# Side-chain changes in a minibinder against an Actinomycetes tRNA adenosine deaminase-associated protein

The target was the tRNA adenosine deaminase-associated protein from Actinomycetes.

Target sequence: MAYFTAVLSPEGSGDDRDWRSVDIDLEAGSPDELGDALRGAVDDDDVPVLAVLEREDEWFALVRTDGGVDVRVFVSDAVAAADSAYAPLFAELPPAAAVVGEDGAEGGAGASEPDEDEVPATRPEPPVVEDVWAGDPELLTDLGCPAEVLVRLAGSGADPSAATVEIGEVLGFADVLESLR

Starting binder sequence: SDYEFREFLYRSMNTFRMVLKIAKYRGSREYLILLLGKFFEYFAKKMEKFSLERQMEVLRELAKIFEEWLRQQ

A model of the two together, with the target as the first chain:
């Protein structure tokens, strides 16, 4: 079982945005090094840096810094990610009360209508409310990827590499991402 | 081997503690139930290779962690 990591940074704006890989030597067992490396990769804190993490067939995660104090994280499967070398990074997520919509994303595709008492009775029923994603689903909204896309991909059961490629197609980094594989 | 089981036990306990920390992120009873269900589904497959006695040891240690966590709420 292997990790895939890619660190990407955009240049330009709008439709002329170009993404480039950032050469950072990351290892799965170094969560503190990932945070420090991402902060160190941002020149003068003006350009976002996005790490794309994949655990083979289990989960994907997105880690972003804009050179500020905060590192923003989204992870598709909090349980599987909690069983990883990156778990301390995910366990330090920002307070959940700051997420859009207390029981659902207002900017998400569906209405926020979770059933408080619903317990899944069968396995073939994967509604969005049953997803175990964690973090900030608005992490890429300002760059053009709505929160509903991240939540849908987390809940879809899609292969992590297919999910990150779809995100890359929305934002324009899919070709760079695939070249790093 | 005993080493392999000890590594799994420690890993399971640490993972469970992390899940409980993450469960507060979205703050709902439903999210907690979903995370717990997923955790046990995830780890049930991984512990099948160990004896029933060892599986029960894992479950007893997780129950202690959960009970302590509840008292801290």

All structures were computed rather than measured, so every effect on binding described here is a prediction.

1. The first variant made the changes K24I and R26M in the starting binder, which served as the initial reference. K24 had no stable target contact, while R26 lay against target W133. The modelled interaction became weaker, and the binder could not be placed reliably. Losing arginine's contact with the tryptophan ring may have been responsible, although neither change was tested alone.

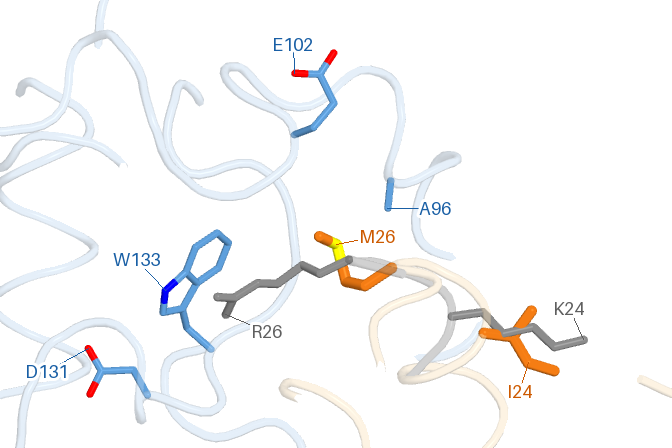
R26M and K24I overlaid on the reference pose, with old side chains in gray, new ones in orange, and target A96, E102, D131 and W133 in blue. Each close-up shows one of several predicted models, with close polar atoms joined by dashes; only those that persist from model to model count as bonds in the text.

2. R11K was paired with Y42N. Binder R11 had formed a salt bridge with target D83 while lying near the like-charged target R55, and Y42 had hydrogen-bonded to target E58 and D83 and touched V79 and A80. This pair made the modelled interaction far weaker. No dependable pose emerged, but asparagine was probably too short to reach the acidic groups as tyrosine had.

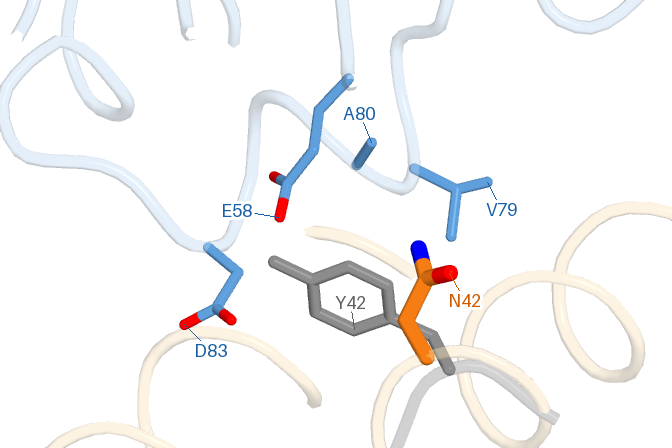
Y42N beside target E58, V79, A80 and D83.

3. The next variant combined T15A and Y42R. Binder T15 had touched target A82 and hydrogen-bonded to D83, a partner it shared with binder Y42. The modelled interaction grew stronger, and the variant became the reference. A15 still touched target D83, while R42 formed salt bridges with target E58 and D83 and rested against A80. Binder M18 and L34 also gained contacts. A positive charge between the carboxylates plausibly helped, though T15A may have contributed.

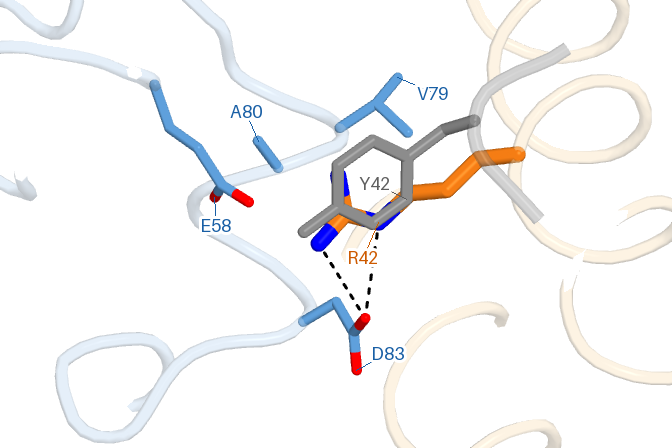
Y42R with target E58, V79, A80 and D83.

4. M18T and F43Q put a polar residue into each binder helix. M18 had contacted target A82 and A87, and F43 had lain against target D83. A stronger modelled interaction resulted, and both changes were carried forward. T18 touched target A82 and A91, whereas Q43 only grazed D83. Removing a hydrophobic ring from beside a charged group may have been favorable, or the smaller threonine may have fitted better.

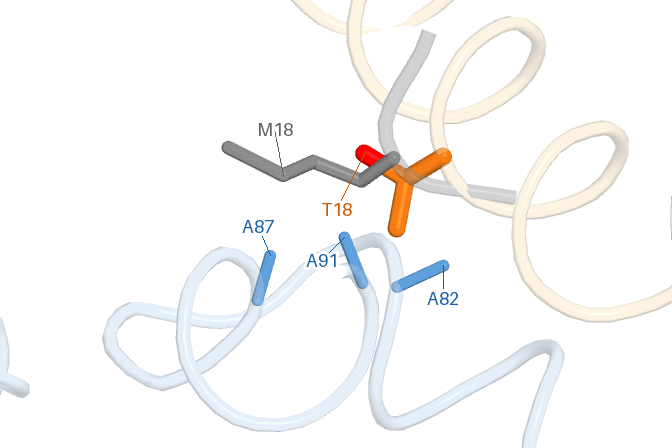
M18T near target A82, A87 and A91.

5. K46N replaced a binder lysine that formed a salt bridge with target D83. The modelled interaction was essentially unchanged, and the reference kept its lysine. N46 scarcely reached D83, suggesting that this bridge was dispensable, perhaps because binder R11 and R42 already paired with the same carboxylate.

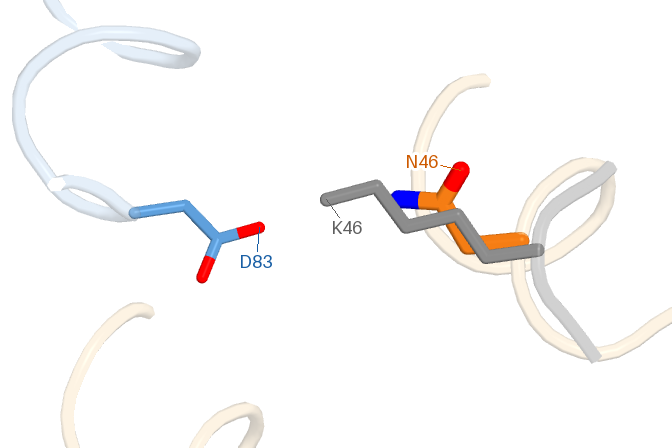
K46N beside target D83.

6. V19W altered a valine in the binder's first helix that only brushed target V79 and A82. The modelled interaction weakened sharply, leaving no trustworthy pose to inspect. The indole ring was probably too large for the space between this helix and the target.

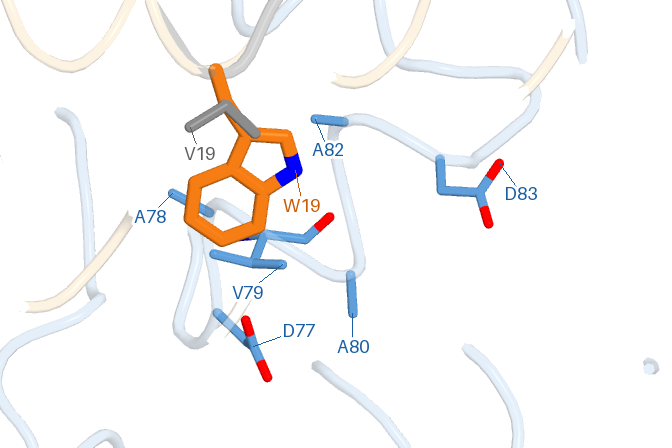
V19W overlaid on the reference pose, with target D77, A78, V79, A80, A82 and D83.

7. Y25A removed a binder ring that rested on target L93. With alanine, the modelled interaction became stronger, and this variant was adopted as the reference. A25 still touched L93, and its backbone hydrogen-bonded to that of target A96. Binder K21 and L35 gained contacts with target A91 and A78, respectively, although binder R26 lost a salt bridge to target D131. The small side chain likely let the helix settle closer to the target.

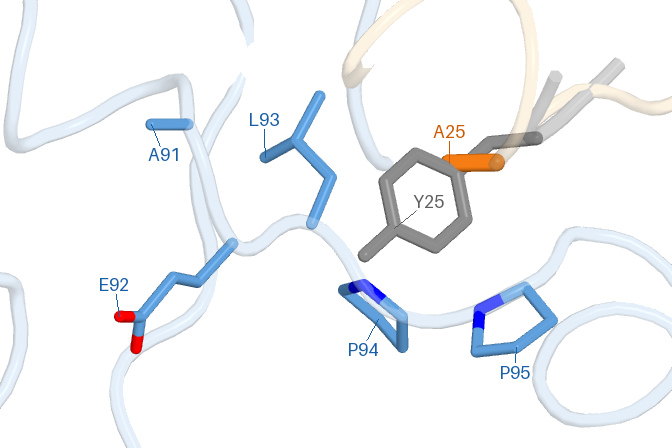
Y25A alongside target A91, E92, L93, P94 and P95.

8. K38G and R42M were introduced together in the binder's second helix. K38 had lain across target V79 and V132, while R42 had bridged target E58 and D83 and touched A80. The modelled interaction was much weaker, and the binder's placement became uncertain. Methionine cannot form salt bridges, and glycine both removes packing surface and tends to destabilize helices, so either change could have been costly.

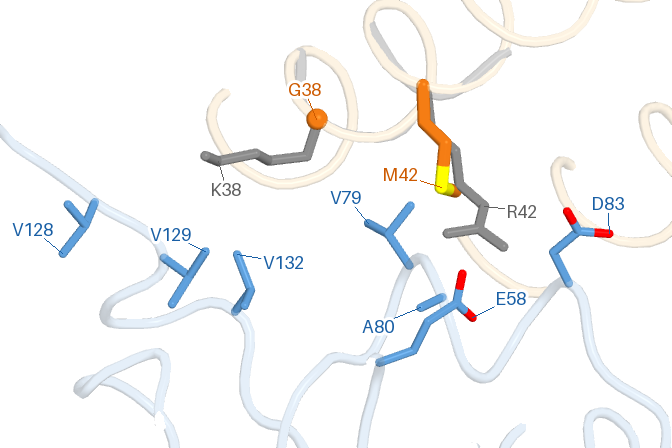
R42M and K38G overlaid on the reference pose, with target residues including E58, V79, D83 and V132.

9. L35F exchanged a binder leucine that sat against target A78, V79 and V132. The change greatly weakened the modelled interaction. F35 reached the same residues, but the pose shifted: binder K21 lost target A91, and binder I22 and A25 lost target L93, while binder L34 gained target E130. Accommodating the larger ring apparently drew the first helix away from its partners.

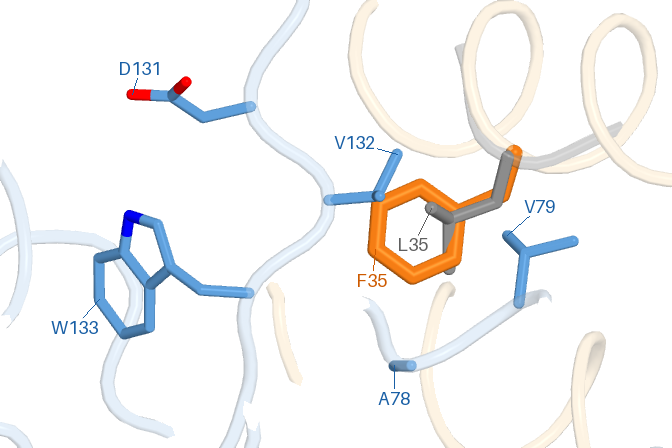
L35F among target A78, V79, D131, V132 and W133.

10. I22F was combined with A25Y, which restored the original tyrosine. Binder I22 had contacted target A78, F90 and L93, while A25 had touched L93 and made the backbone hydrogen bond to target A96. A far weaker modelled interaction followed. F22 met target V75, A78, A82, F90 and A134, and Y25 lay against target P95 and G135 without the backbone bond. Binder T18 and K38 lost target A91 and V79, respectively. Despite some new contacts, the added bulk probably disturbed the overall fit.

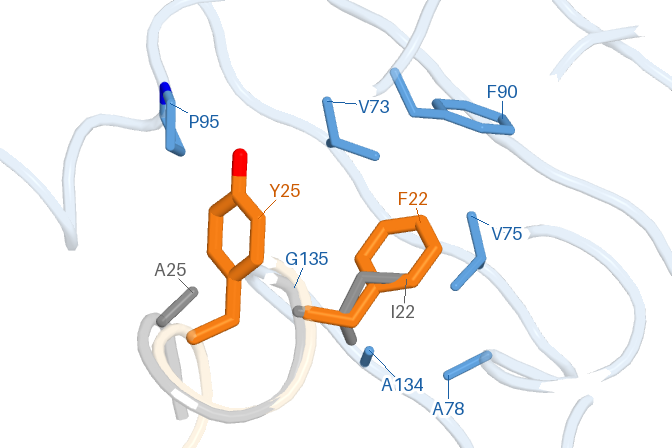
I22F and A25Y with target residues including V75, A78, F90, P95 and G135, the old binder overlaid on the new pose.

11. Another variant carried I22L and L34Q. Binder I22 had occupied the hydrophobic patch of target A78, F90 and L93, and L34 had touched target loop residues D131 and V132. The modelled interaction became much weaker. L22 kept target A78 and L93 but lost F90, Q34 contacted target V129 instead, and binder K21 and A25 lost their packing. Altered branching at position 22 or added polarity at 34 could each have loosened the fit.

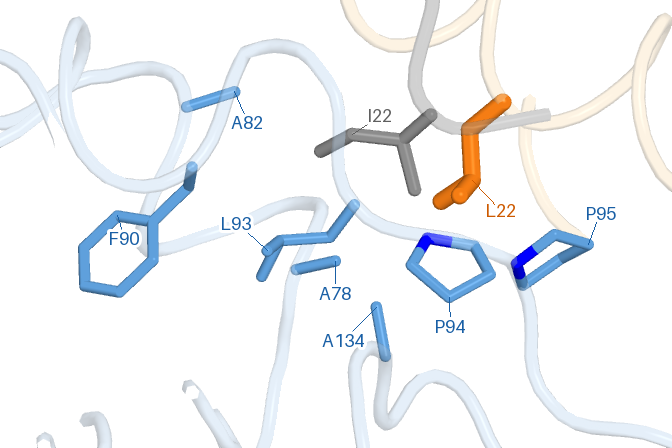
I22L with target residues including A78, A82, F90 and L93.

12. L35Y and K46E changed the binder leucine lying against target A78, V79 and V132 and the lysine paired with target D83. Together they left the modelled interaction far weaker. Y35 retained the leucine's partners and hydrogen-bonded to the backbone of target W133, but E46 put a negative charge near D83, and binder R11, K21 and I22 lost contacts. Repulsion may have contributed, although L35F suggested that a ring at position 35 could suffice.

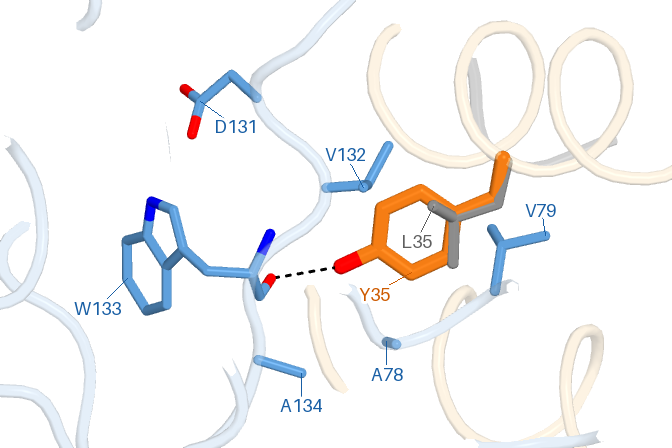
L35Y among target A78, V79, D131, V132, W133 and A134.

13. V19L lengthened the binder side chain that lightly touched target V79 and A82. The strength of the modelled interaction stayed about the same, and valine was retained. L19 made fuller contact with both residues, and binder L34 reached target E130. Considered with V19W, this suggested room for a modest enlargement but little benefit from filling it.

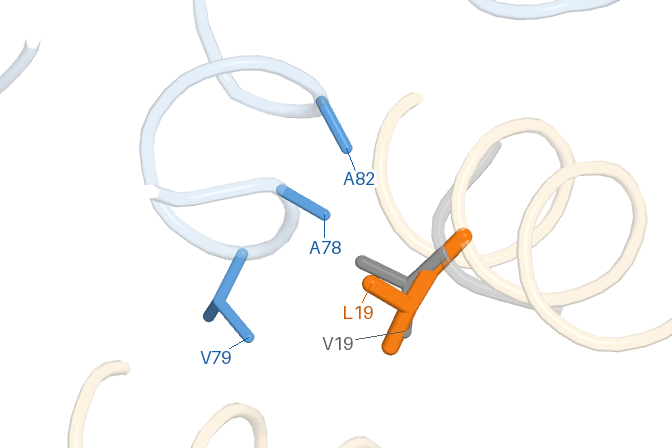
V19L beside target A78, V79 and A82.

14. R42K preserved the charge of the binder residue that bridged target E58 and D83 and touched A80. The modelled interaction weakened greatly. K42 kept the A80 contact but formed neither salt bridge, and binder K21 lost target A91. Positive charge alone therefore seemed insufficient: arginine's longer reach and broad guanidinium group probably spanned the carboxylates in a way lysine could not.

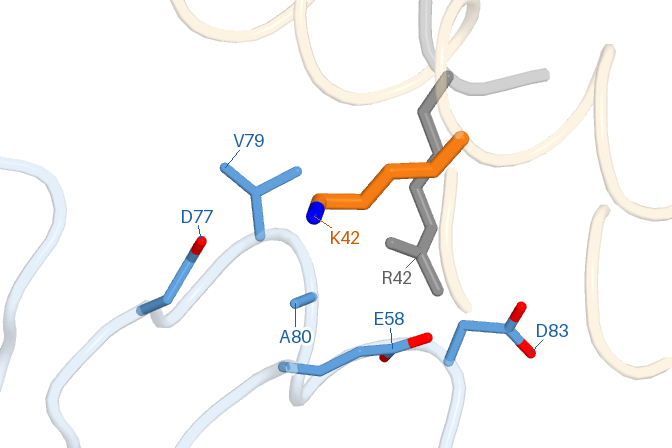
R42K with target E58, D77, V79, A80 and D83.

15. A25I was paired with K38M. Binder A25 had touched target L93 and bonded to the A96 backbone, while K38 had rested on target V79 and V132. Here the modelled interaction was far weaker. I25 contacted target L93 and P95 but lacked the backbone bond, and M38 added target V129. Binder R42 switched from target E58 to D77, and binder K21 and I22 lost contacts. Crowding at position 25 would fit the earlier variants, though the lost charge at 38 may also have mattered.

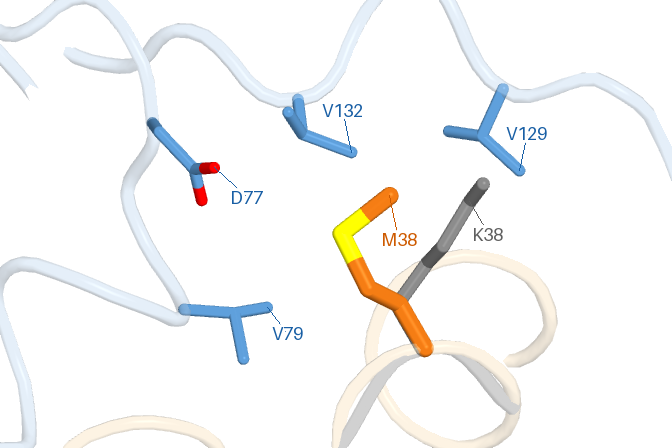
K38M with target D77, V79, V129 and V132, the old binder overlaid on the new pose.

16. Y31F and G37R were made together. Binder Y31 had touched target V132 and hydrogen-bonded to the W133 backbone, whereas G37 had no persistent target contact. No appreciable difference appeared in the modelled interaction, and neither change was kept. F31 retained the V132 contact without the hydrogen bond, and R37 found no steady partner. The tyrosine hydroxyl thus seemed to add little, unless replacing a helical glycine offset its loss.

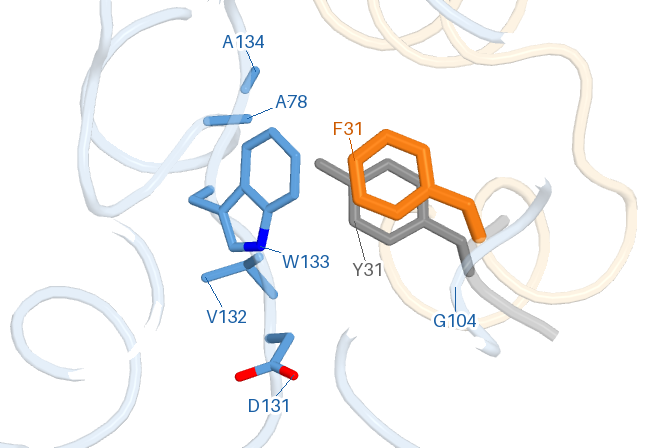
Y31F near target residues including D131, V132, W133 and A134.

The best design overall was variant 7, which carried T15A, M18T, Y25A, Y42R and F43Q. Its modelled interaction was far stronger than that of the starting binder, and its interface was predicted with confidence.

Final binder sequence: SDYEFREFLYRSMNAFRTVLKIAKARGSREYLILLLGKFFERQAKKMEKFSLERQMEVLRELAKIFEEWLRQQ

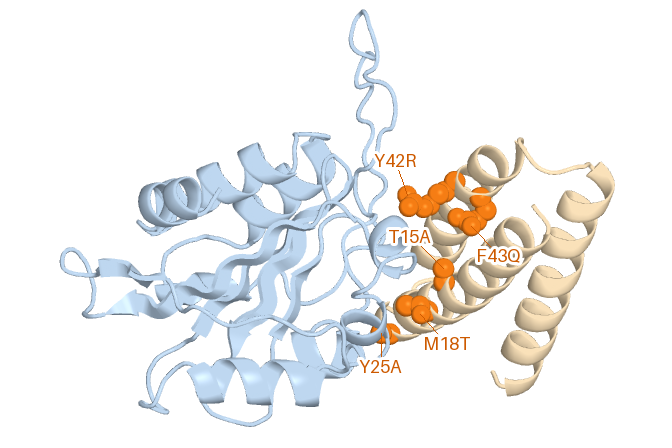
The whole final complex, with the target in pale blue, the binder in pale orange, and side chains that differ from the start as orange spheres.

The predictions favored a binder that paired with the target's acidic patch while fitting closely against the neighboring hydrophobic surface. At target E58 and D83, the preferred residue was arginine at binder position 42, for which lysine was a poor substitute. Binder R11 and K46 also paired with D83, although the K46 bridge appeared dispensable. Along target A78, V79, F90, L93 and V132, the favored binder residues were the aliphatic I22, L34 and L35, together with the long chain of K38 and a ring at position 31. Of these, only L35 was tested alone. Alanine was preferred at binder position 25, where the backbone approached target A96, while A15, T18 and Q43 were supported only as parts of paired changes.

The main feature to avoid was excess bulk, particularly tryptophan at binder position 19, an aromatic ring at 35 or a large residue at 25. Variants that replaced binder I22, R26 or K38, or put a negative charge beside target D83, were also predicted to bind more weakly, though each carried a second change. Extra local contacts did not reliably help, and the predictions favored side chains that let both binder helices stay seated on the target.